# Tuning a minibinder against mimivirus protein L54

The target is uncharacterized protein L54 from Acanthamoeba polyphaga mimivirus.

Target sequence: MAKYYLIHGVVEDKPEKIVKILSDGYLFASSYSTQQGFSGIPLDYVYFSRLGDVNVFMGGFKFILSTKILYKRSFRYALNWVGSDINRTTKINYRYDNVDKVLDEINTHITNGTYSLSPSIDTLHEIILKKKVNLHRYLVAVSDGNYLTPEITDYLKTNYPNVKILTEIPSSADKLSEILEK

Starting binder sequence: MSEKVRAAAKLLIEVARSGNYAEVREDAYELIEFSDDLGLTPGDIKAVGSALNFYAEHFAESEETREALRSVARDLFRYYERKSR

In silico complex, binder last:
Amino acid sequence: MAKYYLIHGVVEDKPEKIVKILSDGYLFASSYSTQQGFSGIPLDYVYFSRLGDVNVFMGGFKFILSTKILYKRSFRYALNWVGSDINRTTKINYRYDNVDKVLDEINTHITNGTYSLSPSIDTLHEIILKKKVNLHRYLVAVSDGNYLTPEITDYLKTNYPNVKILTEIPSSADKLSEILEK
Amino acid sequence: MSEKVRAAAKLLIEVARSGNYAEVREDAYELIEFSDDLGLTPGDIKAVGSALNFYAEHFAESEETREALRSVARDLFRYYERKSR
């Protein structure tokens, strides 16, 4: 089974905002919804991209999570951009559904739609989680789009000692897994 | 016992059996917090607590596992009591 990591990019990733999120210990749905600015996006979900998708490089500071949370909570996913319609998502509940099979489907999906706006949008797979996500339980790495400051790195070393600090985002989930195993 | 109750109890029991007692407590708190999203009523949460106590009584391998499961069950019952009035 192919490796998978959940990526959340922060809009306006000033150091004080990143430290505030880390001190809260949660990613909250409202902060994610303001990042995109799209009409009709469900405001009560935290949005994640797949590591390796082109869209994951469109923001600044990135929070990188393991898939552990998907085996403990229900989530929704879309194979092509959630957009304005939550009805395009499928709800997965680990109690009834095979999460491994869902992740394999997402990892191997190739869009064949004629409505594609661009290749990068057509490969955007999203997993969304309701309300908030606990960073102390699920954060495995951070990656900065040039904004790793001592304020952020000192905070992480003190309060999130097991989280890997990356100077660049790995090009694949396999490469990240190799880094995390060290 | 419904399938959804069994599945939630199994998650907690398996984590406790592996000796990860802090993790089972954290999993229980998340189960409670997101029970609505999981489709679990307060009554379902009580039933999960009952299943943990049954396992602790009859199958727990050690006193440490037994106490961890009983402690979690008490938190689940406490949640039910707050919601039941």

All structures and outcomes here come from computation, and none has been measured in an experiment.

## Helix 1 and the middle of helix 2

Q: In what direction, if any, would K to D at binder position 4 move predicted binding?

A: Upward. In helix 1, K4 only grazes the target's R95 and Y96. D4 rests against both, forming a salt bridge with R95 and a hydrogen bond to Y96. Replacing a positive charge with a negative one beside an arginine probably explains the gain. This mutant becomes the working design.

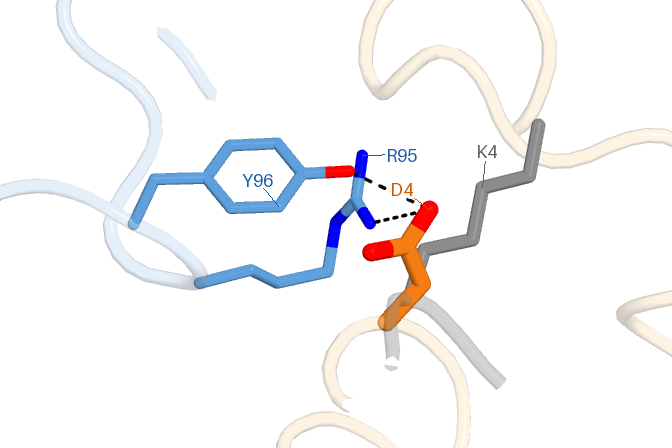
K to D at position 4, with the old side chain gray, the new one orange and target R95 and Y96 blue. Here and below, any dashes link polar atoms that lie close in one sampled model; a bond that most other predictions lack is treated as absent in the text.

Q: Is the mutant with E to L at position 26 predicted to be a poorer binder than the working design?

A: No, a roughly equivalent one. Either side chain lies against target R137 from helix 2, so the charge here seems dispensable, although a new salt bridge from binder E23 to R137 may compensate. The working design keeps E26.

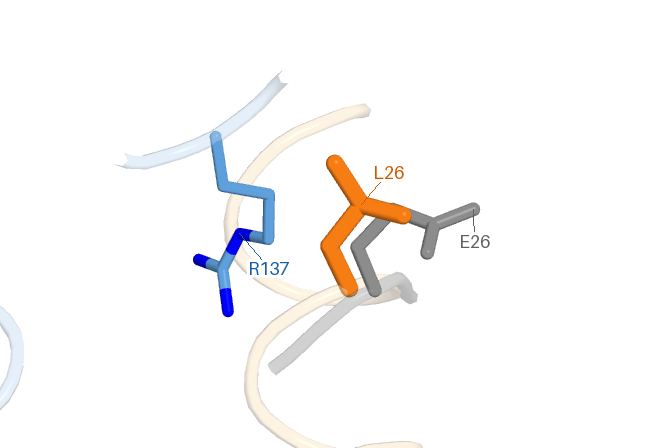
E to L at position 26, beside target R137.

Q: Is E to Q at position 30 harmful or helpful to the modelled complex?

A: Very harmful. E30, in helix 2, forms a salt bridge with target R137 and a hydrogen bond to target Y138. The mutant cannot be placed reliably on the target. Glutamine is about the same size but neutral, which suggests that the charge matters. E30 stays.

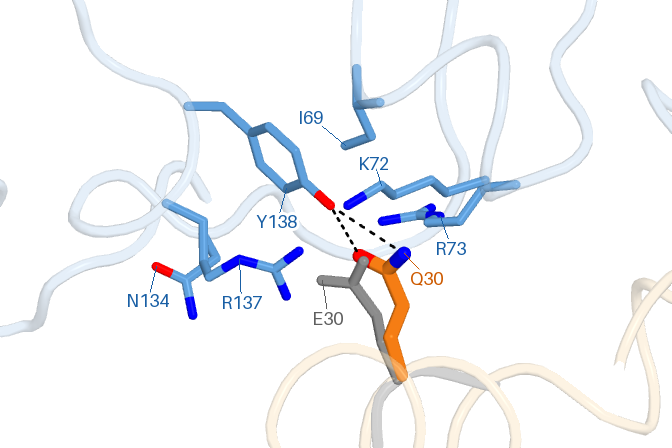
E to Q at position 30, among target residues including R73, R137 and Y138.

## Along helix 2 and into the loop

Q: Can I order A to M at position 28 with L to D at position 38 without worrying about losing binding?

A: Yes, as a prediction: binding should improve greatly. Both sit in helix 2, and neither residue at position 28 keeps contact with the target. L38 leans on target R73, S74 and Y94, with backbone hydrogen bonds to N93 and R95. D38 instead hydrogen-bonds to S74 and forms salt bridges with target K91 and R95, while binder D37 gives up its bonds to S74.

An acid plausibly suits this basic patch better than leucine, but neither mutation is tested alone, so the credit cannot be divided. Both enter the working design.

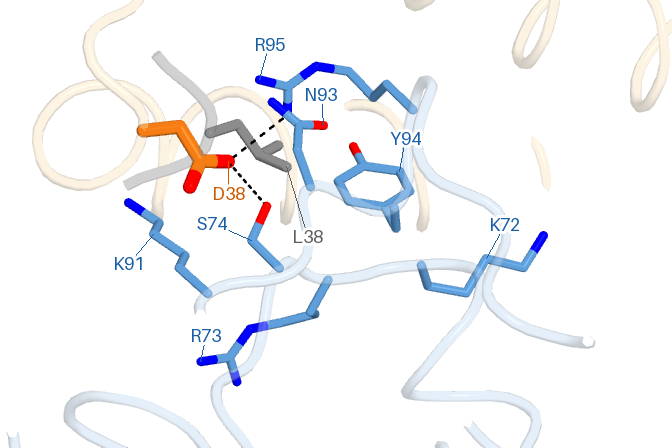
L to D at position 38, with target residues including S74, K91 and R95.

Q: In this new background, does E to L at position 26 improve predicted binding, or is it a liability?

A: Neither; it is about neutral. L26 still touches target R137 but lacks the backbone hydrogen bond that E26 makes to it. Meanwhile, binder E23 gains a salt bridge to R137, and binder E33 a hydrogen bond to target Y32. These shifts may offset each other, and E26 remains.

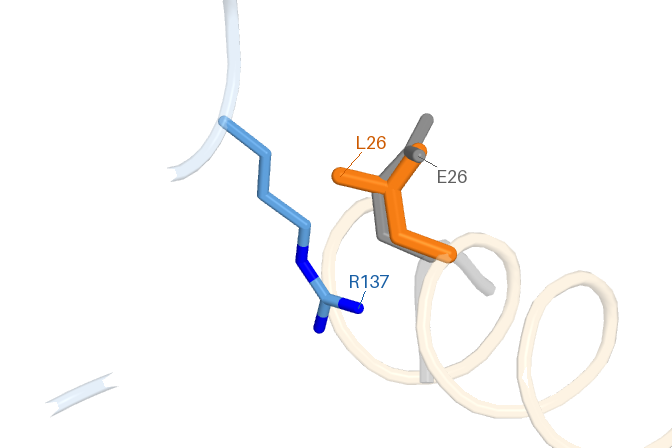
E to L at position 26, next to target R137.

Q: Hypothetically, would L to Q at position 40 make this binder worse or better?

A: Far worse, by prediction. L40, in the loop after helix 2, rests on target R95. Leucine may cover the hydrocarbon stretch of that arginine better than polar glutamine can, but the mutant gives no trustworthy bound structure in which to check. L40 is retained.

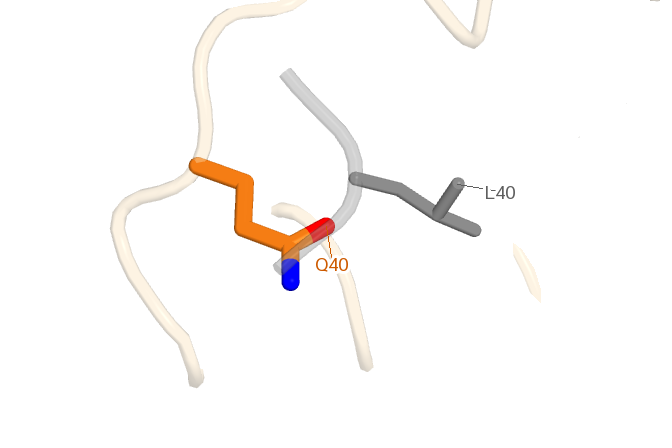
L to Q at position 40, with the old binder overlaid on the new pose and no target residue near enough to draw.

Q: Which way, if at all, would I to L at position 32 move computed binding?

A: Sharply downward. Neither side chain makes lasting contact with the target from this helix 2 site. Elsewhere, some contacts appear, while binder L11, E30 and E33 stop packing against target R95, R73 and K132, respectively. Different branching might disturb the binder's own packing, but the contacts do not clearly explain so large a drop. I32 stays.

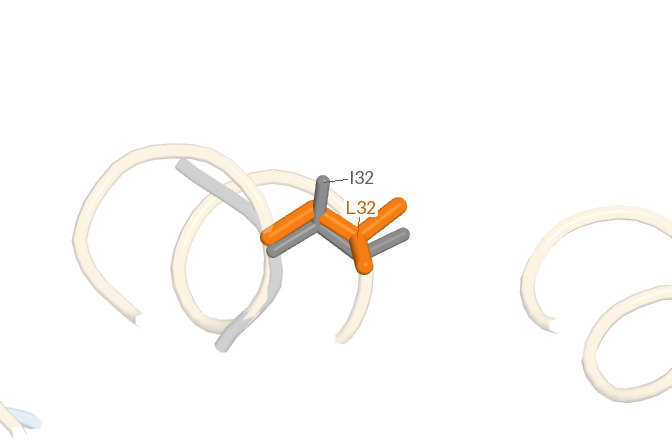
I to L at position 32, with no target residue within drawing range.

## The target-facing side of helix 2

Q: Is the mutant with E to L at position 33 and F to Y at position 34 a poorer binder than the working design?

A: Yes, it is predicted to be much poorer. E33 forms a salt bridge with target K132, whereas L33 hardly reaches it. Y34 preserves the contacts of F34 with target R73 and K131, and adds hydrogen bonds to R73 and the K132 backbone. The lost charge pair is a plausible cause, though the added hydroxyl could carry its own cost. Neither mutation is kept.

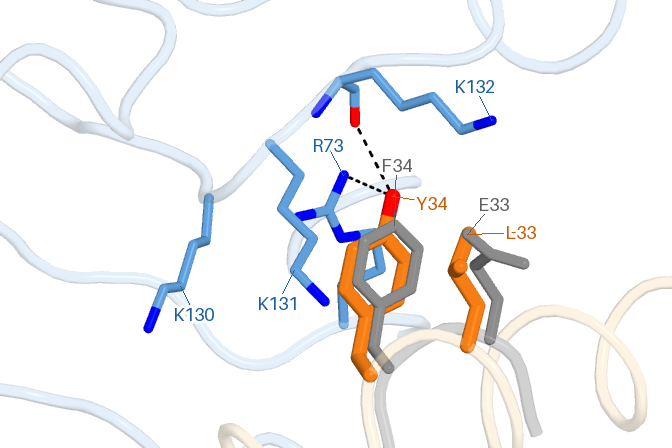
E to L at position 33 and F to Y at position 34, with target R73, K130, K131 and K132.

Q: Is D to S at position 27, together with D to F at position 37, harmful or helpful to the predicted complex?

A: Severely harmful. D27 forms salt bridges with target K72 and R137, and D37 with target K130. With serine and phenylalanine, no dependable binding arrangement emerges. Removing acids from such basic surroundings is probably responsible, but the share of each is unknown. Both aspartates stay.

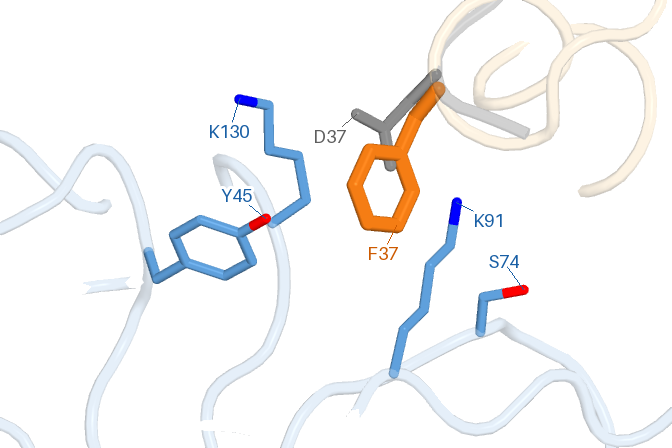
D to F at position 37, near target Y45, S74, K91 and K130.

Q: Can I order E to K at position 33 without worrying about losing binding?

A: No, binding is expected to drop. The salt bridge to target K132 gives way to neighbouring positive charges, and a new hydrogen bond to target Y26 apparently cannot make up for it. This single mutation supports the value of an acid here, and the working design keeps E33.

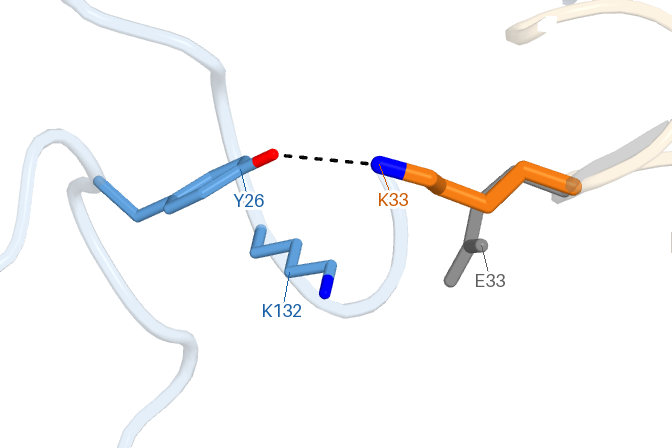
E to K at position 33, with target Y26 and K132.

## Around target Y94, R95 and Y96

Q: Does D to Q at position 4 improve modelled binding, or is it a liability?

A: It is a large liability. Q4 hydrogen-bonds to target R95 and Y96 but lacks the salt bridge that D4 makes to R95. Binder L11 also loses its hold on target Y94 and R95. Neutral hydrogen bonds seem a poor substitute for the charge pair, and D4 remains.

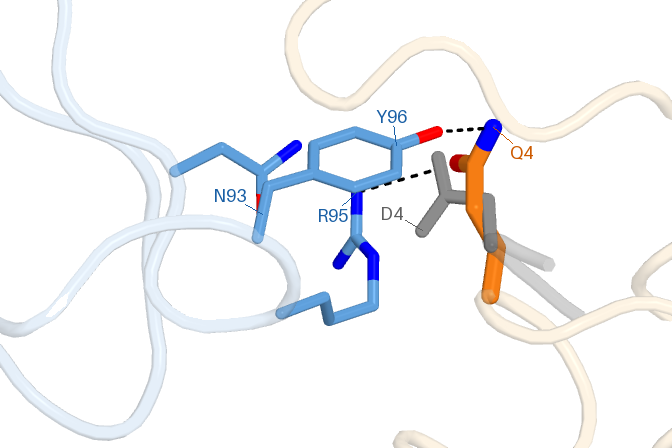
D to Q at position 4, beside target N93, R95 and Y96.

Q: Hypothetically, would A to N at position 7 make predicted binding worse or better?

A: Slightly better. A7, in helix 1, sits against target R95. N7 keeps that contact and adds a hydrogen bond to the R95 backbone, which may account for the small gain. N7 joins the working design.

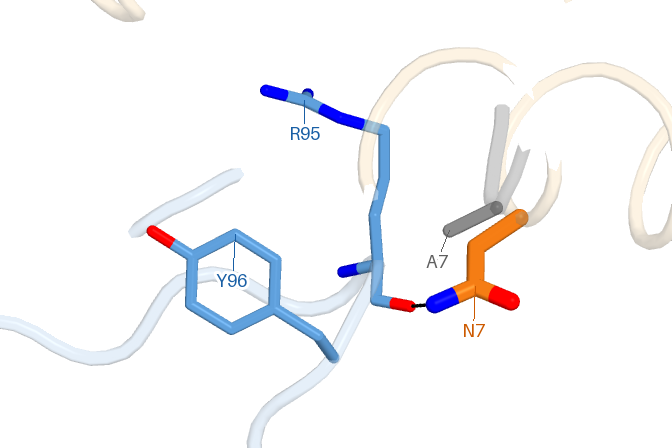
A to N at position 7, beside target R95 and Y96.

Q: In what direction, if any, would A to W at position 8 move predicted binding?

A: Steeply downward. A8, in helix 1, only brushes target R95. W8 presses against it and hydrogen-bonds to target Y94, but binder N7 loses its contacts with R95, and binder D4 its packing against target Y96. The bulky ring appears to displace useful neighbours. A8 stays.

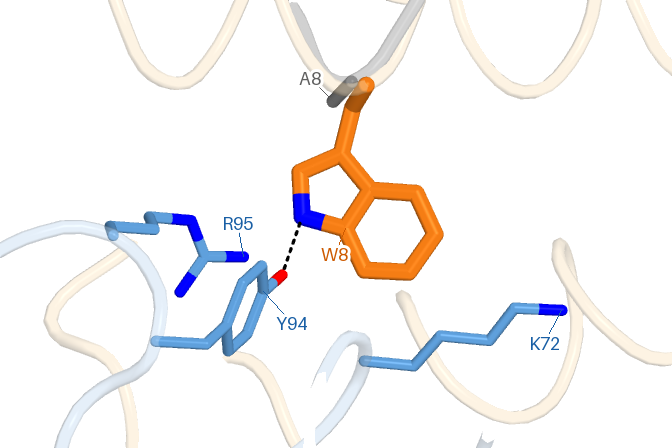
A to W at position 8, with target K72, Y94 and R95 and the old binder overlaid on the new pose.

Q: Is the mutant with L to E at position 31 and F to E at position 34 a poorer binder than the working design?

A: Yes, far poorer in the prediction. In helix 2, L31 lightly touches target Y94 and R95, while F34 lies against target R73 and K131. The mutant yields no reliable complex. Even a basic surface may need hydrophobic partners for its long side chains, though either mutation could be responsible. Neither is carried forward.

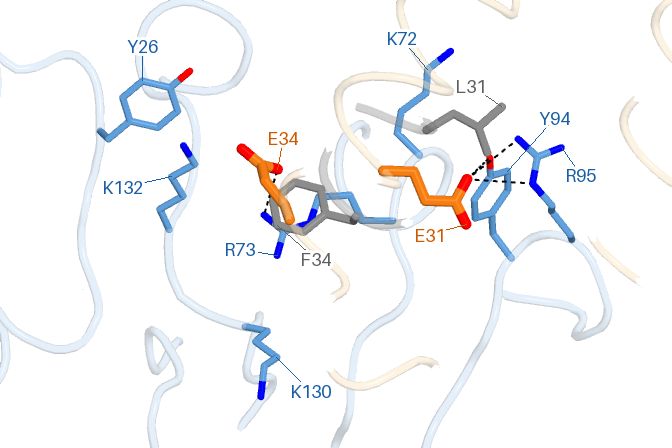
L to E at position 31 and F to E at position 34, with target residues including R73, Y94, R95 and K132.

Q: Is D to L at position 4, combined with A to L at position 51, harmful or helpful to the modelled complex?

A: Very harmful. L4 still rests on target R95 and Y96 but cannot form the salt bridge. Position 51, in helix 3, has no persistent target contact before or after. The drop fits the preference for aspartate at position 4, although the larger L51 might also strain the binder's fold. Both mutations are set aside.

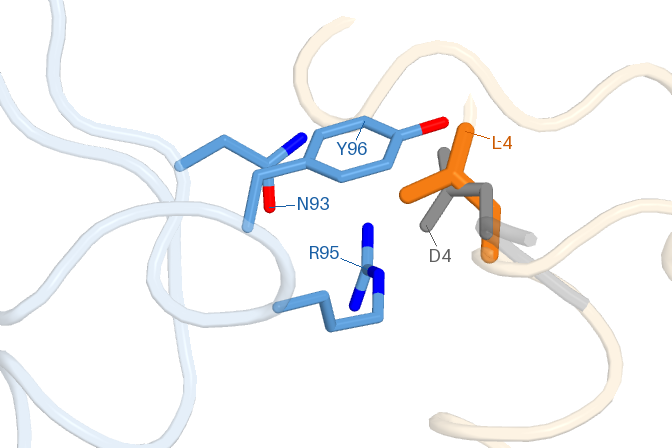
D to L at position 4, with target N93, R95 and Y96.

## The whole interface

The best design carries K to D at position 4, A to N at position 7, A to M at position 28 and L to D at position 38. It is predicted to bind far better than the start, and its interface is modelled with confidence.

Final binder sequence: MSEDVRNAAKLLIEVARSGNYAEVREDMYELIEFSDDDGLTPGDIKAVGSALNFYAEHFAESEETREALRSVARDLFRYYERKSR

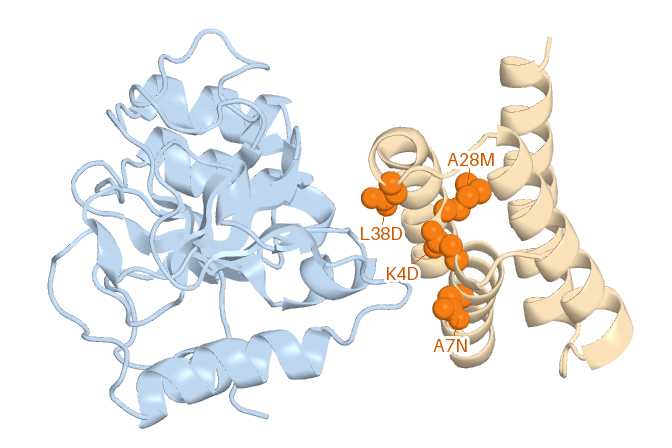
The final complex, with the target pale blue, the binder pale orange and side chains that differ from the start as orange spheres.

The predictions favor acids placed against this target's lysines and arginines. The clearest cases are binder D4 with target R95, binder E30 with target R137 and binder E33 with target K132. Binder D27, D37 and D38 fit the pattern, though their evidence comes from paired mutations. Position 26 accepts either glutamate or leucine.

Among these charges, the predictions favor keeping the binder's hydrophobic L40 and probably F34, with a slight preference for asparagine over alanine at position 7. They argue against neutralizing or reversing the key acids, putting tryptophan at position 8, or making positions 31 and 34 both acidic. They also favor keeping binder I32, where even a conservative mutation without target contact is costly.